# Substitutions in a nanobody modelled against the ribonuclease VapC

Target, VapC: MTIYYLDTSAALKLLIEEDESEPLAQWLNQTVSHSPDSAGDIALCSSFLLSTELHCAARRRRELDEEAVATLLSGVELVDVSREHLLNAAGDSAGLRSADAIHLTVALDIRSDALLTYDREMRIAARRRGLGVVAPA

Starting nanobody, numbered sequentially along the chain: QVQLQESGGGLVQAGGSLRLSCVASGRHTWLKTRVWFRQAPGKERKFVAAILVNMIDKAESVKGRFTISRDNAKNTVHLQMNSLKPEDTAVYYCHSMMNASPDIYWGKGTQVTVSS

Modelled complex:
Amino acid sequence: MTIYYLDTSAALKLLIEEDESEPLAQWLNQTVSHSPDSAGDIALCSSFLLSTELHCAARRRRELDEEAVATLLSGVELVDVSREHLLNAAGDSAGLRSADAIHLTVALDIRSDALLTYDREMRIAARRRGLGVVAPA
Amino acid sequence: QVQLQESGGGLVQAGGSLRLSCVASGRHTWLKTRVWFRQAPGKERKFVAAILVNMIDKAESVKGRFTISRDNAKNTVHLQMNSLKPEDTAVYYCHSMMNASPDIYWGKGTQVTVSS
Repeated sequence: MTIYYLDTSAALKLLIEEDESEPLAQWLNQTVSHSPDSAGDIALCSSFLLSTELHCAARRRRELDEEAVATLLSGVELVDVSREHLLNAAGDSAGLRSADAIHLTVALDIRSDALLTYDREMRIAARRRGLGVVAPA
Repeated sequence: QVQLQESGGGLVQAGGSLRLSCVASGRHTWLKTRVWFRQAPGKERKFVAAILVNMIDKAESVKGRFTISRDNAKNTVHLQMNSLKPEDTAVYYCHSMMNASPDIYWGKGTQVTVSS
């Protein structure tokens, strides 16, 4: 199974029209829709932190539709954030913001094949840890 | 500007099928979440199904009976309704939130009537 970890920056491009929104949506549609329904399927994953981030953001930002958030999250496999994840993220030396450090930690823990992100600091941090990066443009 | 137009409603017997369509105009409309709501007389609008890119959410009451899909080339979202029940009788609305605007876009609705 190929695992792509969706971070907040990429999720927001699917929810709000921005420059890379169309290439990202086309890539996702081609990559996930062209996957066989059989073994070797592609999974789009994230942590439950993403759910908190998007729901809270939708309450603050009128351009974020709550139904769109729910629909996006229904298409993403969300993993629990453990105390171990939080402790490991706290030890992160890359200088990431706390949410980003948690996302990277979870992405590494589930052995993601690539991080789907548009955040420059996340891209750099992921590559330093040997995690591939995808940002269709 | 984005415009939404529903079609495909009608009268059908219980157990029958209908296919609703929602055509959208505007840039990158297939990136936007398209949502079907329904409203029975005297009731609040209720969520039916939504699609964002290829991600799908459905109300529990319609799982296994209704399928939402999209035709990106035609900017059209379909709601295939099978095994229809009288309880499915409602006006079905297509909805989308567009761009950075807080404005919500609704179609005019299409009537679905399921007789016993």

The site on VapC was mostly helical. One side ran from Lys13 to Ser33 and included the acidic Glu17 and Glu22. The other ran from a loop at Arg62 to Asp65 into a helix spanning Glu67 to Gly75.

Every structure and outcome here was computed by a predictive model, not measured in an assay. Each round altered the parent, the best design up to that point, and was compared with it.

## Round 1: Lys32Asn/Val53Pro

Lys32Asn in CDR1 and Val53Pro in CDR2 together brought a large predicted loss. Lys32 had formed a salt bridge with VapC's Glu17, and Val53 had rested against its Ala25. The variant could not be placed reliably, so either the missing charge or proline's backbone constraint could have been responsible.

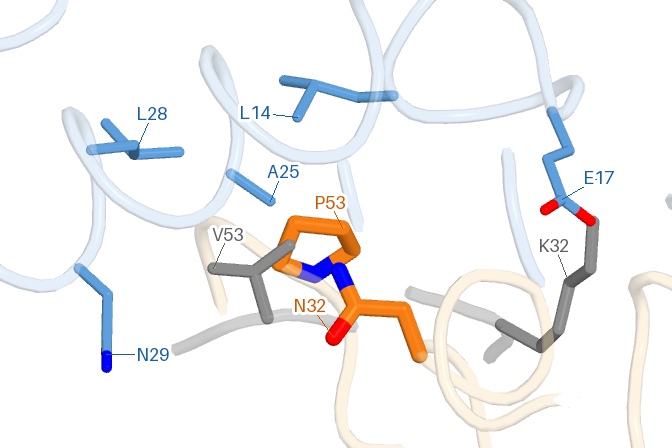
Lys32Asn/Val53Pro overlaid on the parent's pose near VapC's Glu17 and Ala25, with old side chains gray, new ones orange and target residues blue. Here and below, any dashes link polar atoms that lie close in one sampled model; the discussion ignores those that don't recur across predictions.

## Round 2: Asn54Ile

With Asn54Ile in CDR2, the nanobody was far less likely to bind, by the model. Asparagine had hydrogen-bonded to the target's Ser33, which isoleucine's side chain cannot do, but no dependable pose emerged to confirm a cause.

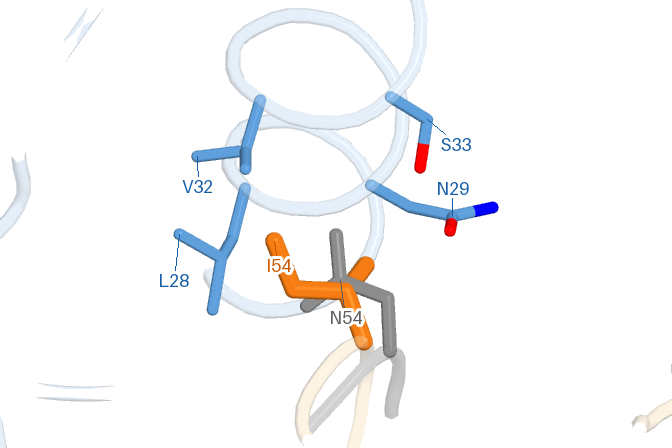
Asn54Ile overlaid on the parent's pose beside VapC's Asn29 and Ser33.

## Round 3: Asp57Arg

Asp57Arg in CDR2 gave a predicted gain and became the parent. Aspartate had merely touched VapC's Ser74. Arginine lay along Ala70, Thr71 and Ser74 and formed a salt bridge with Glu67, so length and positive charge probably both helped. The binder's Ile56 gained a backbone hydrogen bond to Ser74, while its Asn54 lost the bond to Ser33, evidently a dispensable one.

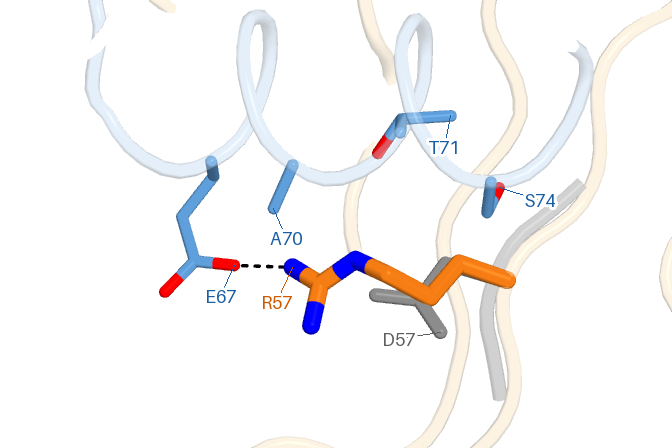
Asp57Arg with VapC's Glu67, Ala70, Thr71 and Ser74.

## Round 4: Thr33Ala/Ile56Gln

Thr33Ala in CDR1 and Ile56Gln in CDR2 made binding much more likely, by the model, and both were carried forward. Alanine kept threonine's contact with the target's Ala68, while glutamine only grazed Thr71 and Ser74, and the backbone bond to Ser74 disappeared.

Elsewhere, the binder's Trp30 gained a hydrogen bond to Glu22, Leu31 shifted toward Glu17, and Val35 regained contact with Glu67. The pair may have let CDR1 settle better, though neither substitution could be credited alone.

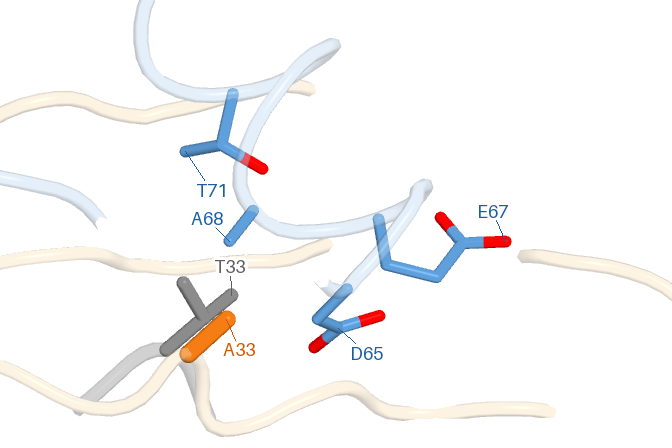
Thr33Ala near VapC's Glu67, Ala68 and Thr71.

## Round 5: Arg27Lys/Pro102Ile

A large predicted loss followed Arg27Lys in CDR1 and Pro102Ile in CDR3. Arg27 had formed a salt bridge with VapC's Glu17, whereas lysine, despite its charge, found no stable partner. Isoleucine touched the target's Arg62 as proline had. The lost bridge or a looser CDR3 could each have contributed.

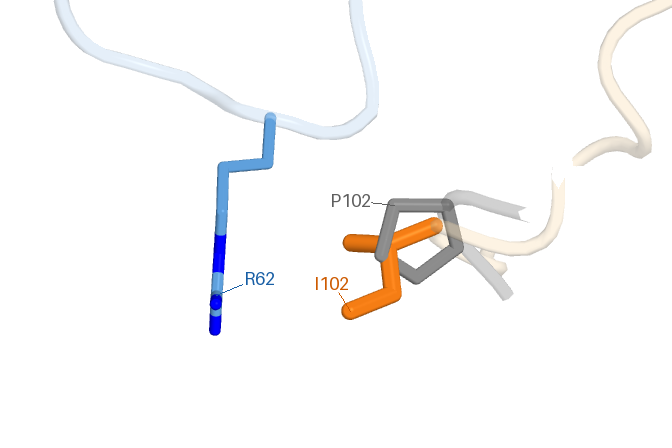
Pro102Ile beside VapC's Arg62.

## Round 6: Ile51Ala

Ile51Ala in CDR2 left the design much less likely to bind, by the model. Both residues only brushed the target's Thr71, so direct contact explained little. The binder's Trp30 lost Glu22 and Asn29, and Leu31 lost Glu17, suggesting that isoleucine had supported the loops from within.

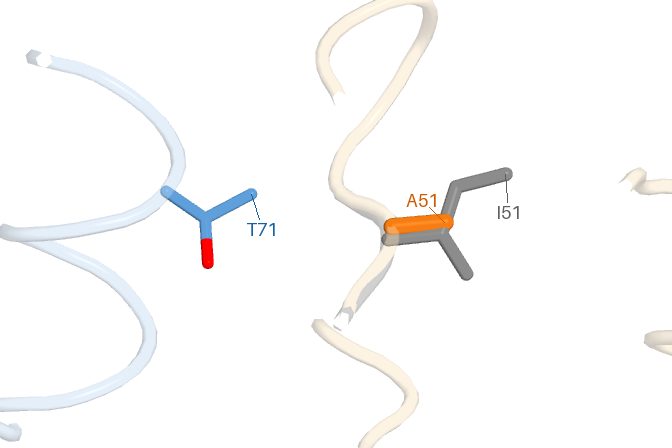
Ile51Ala near VapC's Thr71.

## Round 7: Trp30Phe/Asn54Ile

Combining Trp30Phe in CDR1 with Asn54Ile in CDR2 produced a large predicted loss. Tryptophan had covered VapC's Glu22, Ala25, Gln26 and Asn29 and hydrogen-bonded to Glu22. Phenylalanine, smaller and lacking a ring NH, only touched Glu22. Isoleucine kept asparagine's contact with the target's Asn29 and added Val32. Since Asn54Ile had fared badly alone, the blame could not be pinned on phenylalanine.

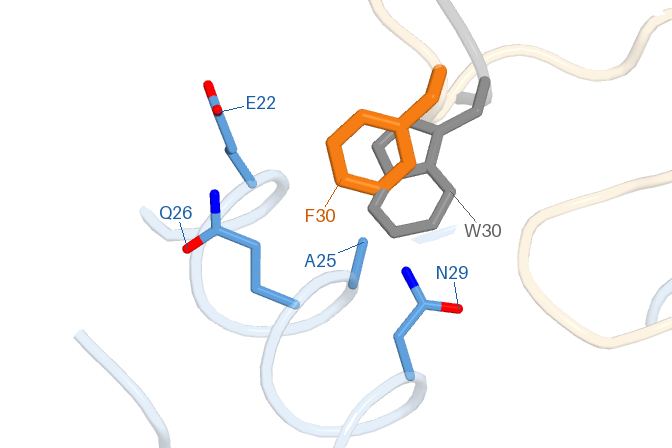
Trp30Phe with VapC's Glu22, Ala25, Gln26 and Asn29.

## Round 8: Arg57Trp

The model rated Arg57Trp in CDR2 far less likely to bind. Arginine had paired with VapC's Glu67 and lain along its helix, and the variant had no trustworthy pose. As in the comparison with aspartate, a flexible, positive side chain seemed to suit this spot better.

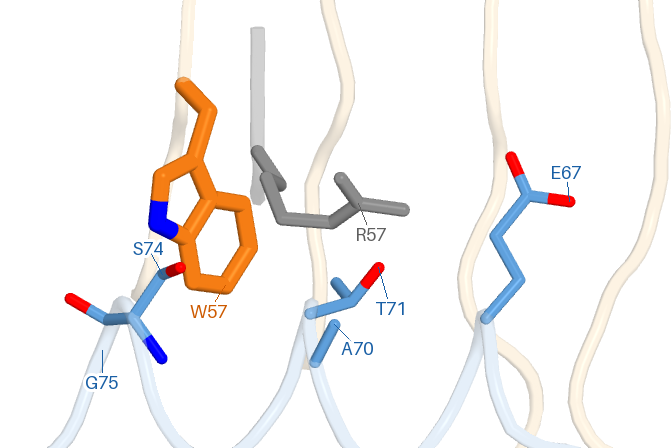
Arg57Trp near VapC's Glu67, Thr71 and Ser74.

## Round 9: Asn54Thr

For Asn54Thr in CDR2, the predicted loss was large. Threonine kept the contact with VapC's Asn29 and added Ser33, but the binder's Trp30 lost Glu22 and Asn29. Polarity alone was not enough. Threonine and isoleucine both branch next to the backbone, which may have disturbed a loop shape that asparagine allowed.

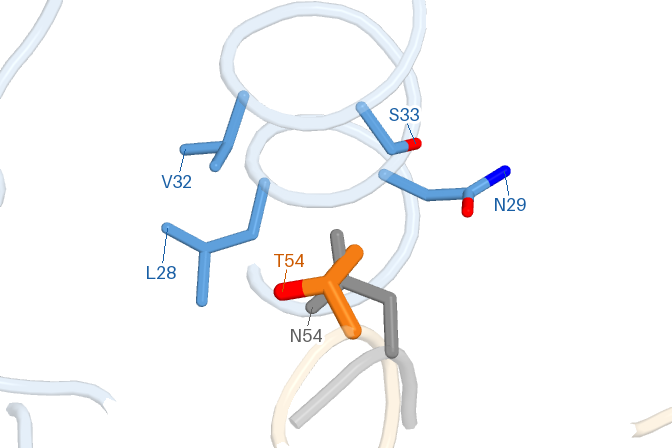
Asn54Thr beside VapC's Asn29 and Ser33.

## Round 10: Asn99Val

Asn99Val in CDR3 resulted in a large predicted loss. Asparagine had hydrogen-bonded to the backbone of VapC's Leu15 and Glu63, linking the two sides of the site. Valine, with no polar group, merely grazed Glu17, so losing that link was a plausible cause.

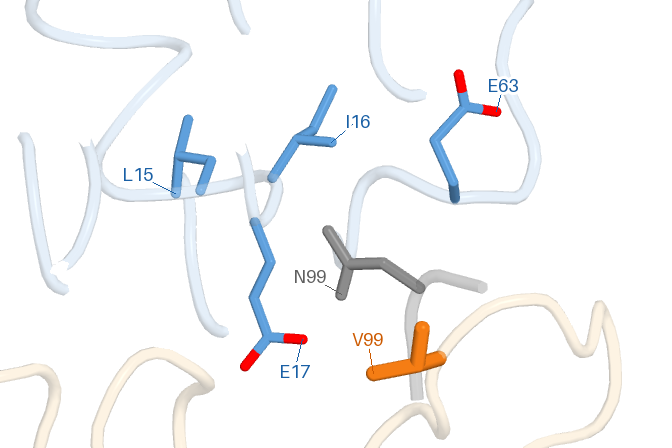
Asn99Val near VapC's Leu15, Glu17 and Glu63.

## Round 11: Asn99Tyr

Binding was much less likely, by the model, with Asn99Tyr in CDR3. Tyrosine leaned on the target's Glu17 but made neither of asparagine's backbone bonds. Its hydroxyl presumably reached too far to replace a compact amide.

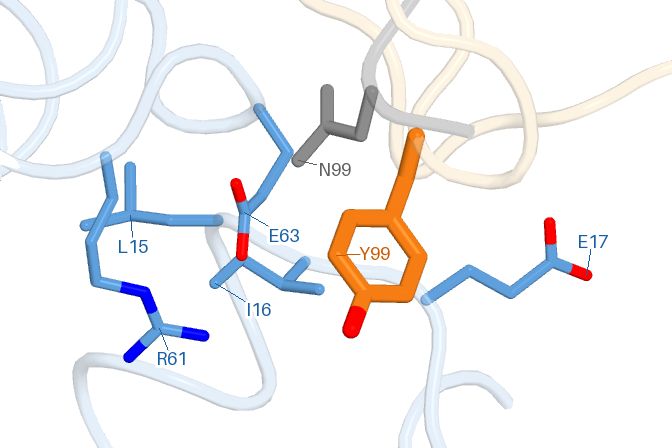
Asn99Tyr near VapC's Leu15, Glu17 and Glu63.

## Round 12: Asn54Ala/Asn99Ala

Asn54Ala in CDR2 with Asn99Ala in CDR3 came out as a large predicted loss. Ala54 scarcely reached VapC's Asn29, and Ala99 gave up the backbone bonds without finding another lasting contact. Removing bulk offered no rescue, though the two effects could not be separated.

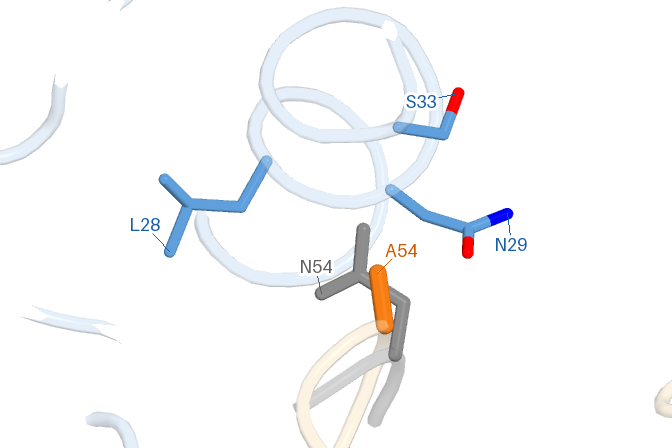
Asn54Ala near VapC's Leu28, Asn29 and Ser33.

## Round 13: Ala50Asp/Gln56Thr

The CDR2 pair Ala50Asp/Gln56Thr was far less likely to bind, by the model. Ala50 had sat against the target's Thr71, while Gln56 had been peripheral. Aspartate may have been unwelcome near VapC's acidic Glu67, but with two substitutions and no reliable pose, this remained a guess.

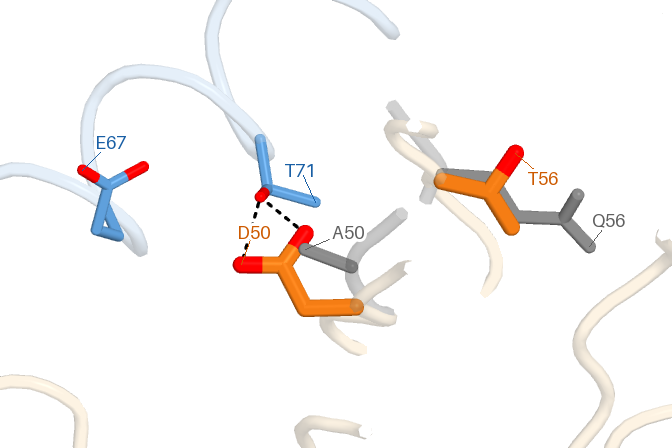
Ala50Asp/Gln56Thr near VapC's Glu67 and Thr71.

## Round 14: Val53Trp

Val53Trp in CDR2 led to a large predicted loss. Tryptophan kept valine's contact with VapC's Ala25 and reached Leu14, hydrogen-bonding to its backbone. However, the binder's Trp30 lost Ala25, Gln26 and its bond to Glu22, as though the new ring had crowded it out.

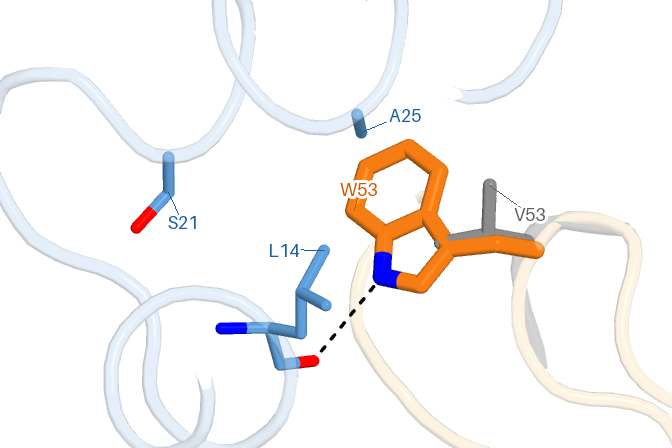
Val53Trp with VapC's Leu14, Ser21 and Ala25.

## Round 15: Leu31Tyr

Leu31Tyr in CDR1 made binding less likely, by the model. Leucine had touched VapC's Glu17 and Ser21. Tyrosine kept both, added Glu22 and Ala25, and hydrogen-bonded to Glu17. Yet the binder's Leu52 lost Ala68, and Met55 lost Leu28 and Thr71, so the larger ring may have unseated CDR2.

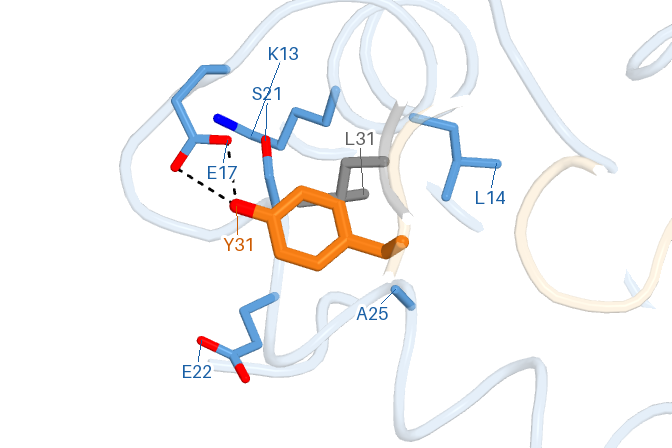
Leu31Tyr with VapC's Glu17, Ser21, Glu22 and Ala25.

## Round 16: Met97Arg

Met97Arg in CDR3 registered a large predicted loss. Arginine retained methionine's contacts with VapC's Glu63 and Asp65, adding a salt bridge to Asp65 and a hydrogen bond to the backbone of Arg62. Meanwhile, the binder's Trp30 lost its bond to Glu22, Leu52 lost Ala68 and Met55 lost Leu28. The local charge match apparently cost too much elsewhere.

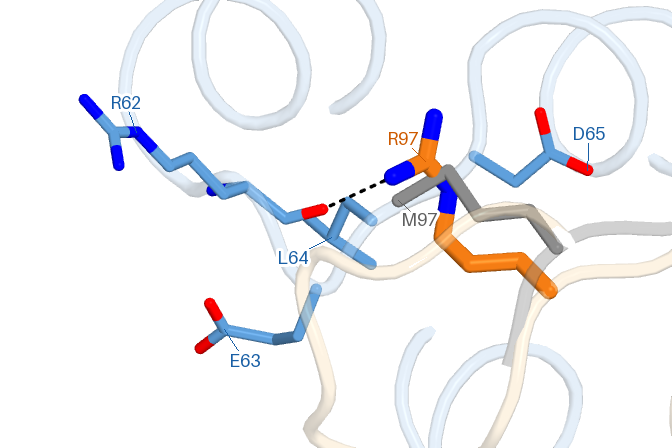
Met97Arg with VapC's Arg62, Glu63 and Asp65.

## The resulting design

The best design came from round 4 and carried Thr33Ala/Ile56Gln/Asp57Arg. The model placed it confidently and rated it far more likely to bind than the starting nanobody.

Final sequence: QVQLQESGGGLVQAGGSLRLSCVASGRHTWLKARVWFRQAPGKERKFVAAILVNMQRKAESVKGRFTISRDNAKNTVHLQMNSLKPEDTAVYYCHSMMNASPDIYWGKGTQVTVSS

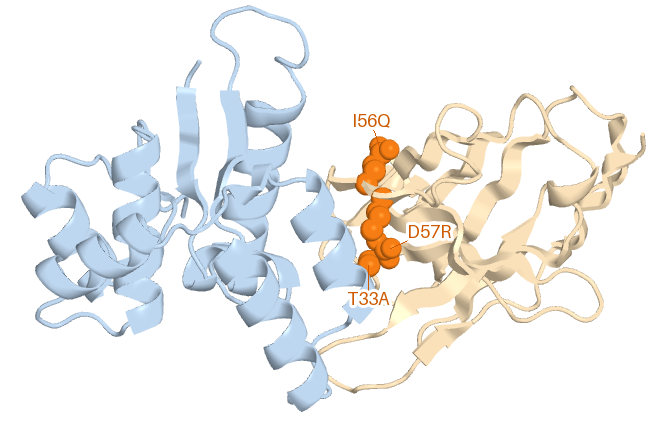
The final complex, with VapC pale blue, the nanobody pale orange and side chains differing from the start as orange spheres.

## What VapC wants from a binder

The predictions favored positive side chains at particular acids: the binder's Arg57 at VapC's Glu67, and Arg27 and Lys32 at Glu17, although those two were never changed alone. They favored the binder's Trp30 lying across the helix from Glu22 to Asn29, whose bond to Glu22 vanished in many large predicted losses. Nonpolar Ala50, Leu52 and Met55 covered the target's Thr71 and its surroundings, with Ile51 probably supporting them.

Elsewhere in the binder, the model preferred asparagine at 99 for bonding to the target's backbone, asparagine at 54, and Ala33 paired with Gln56. It disfavored large rings at 31, 53, 57 and 99, branching next to the backbone at 54, and arginine at 97. Extra local contacts repeatedly failed to pay off when existing ones elsewhere were lost.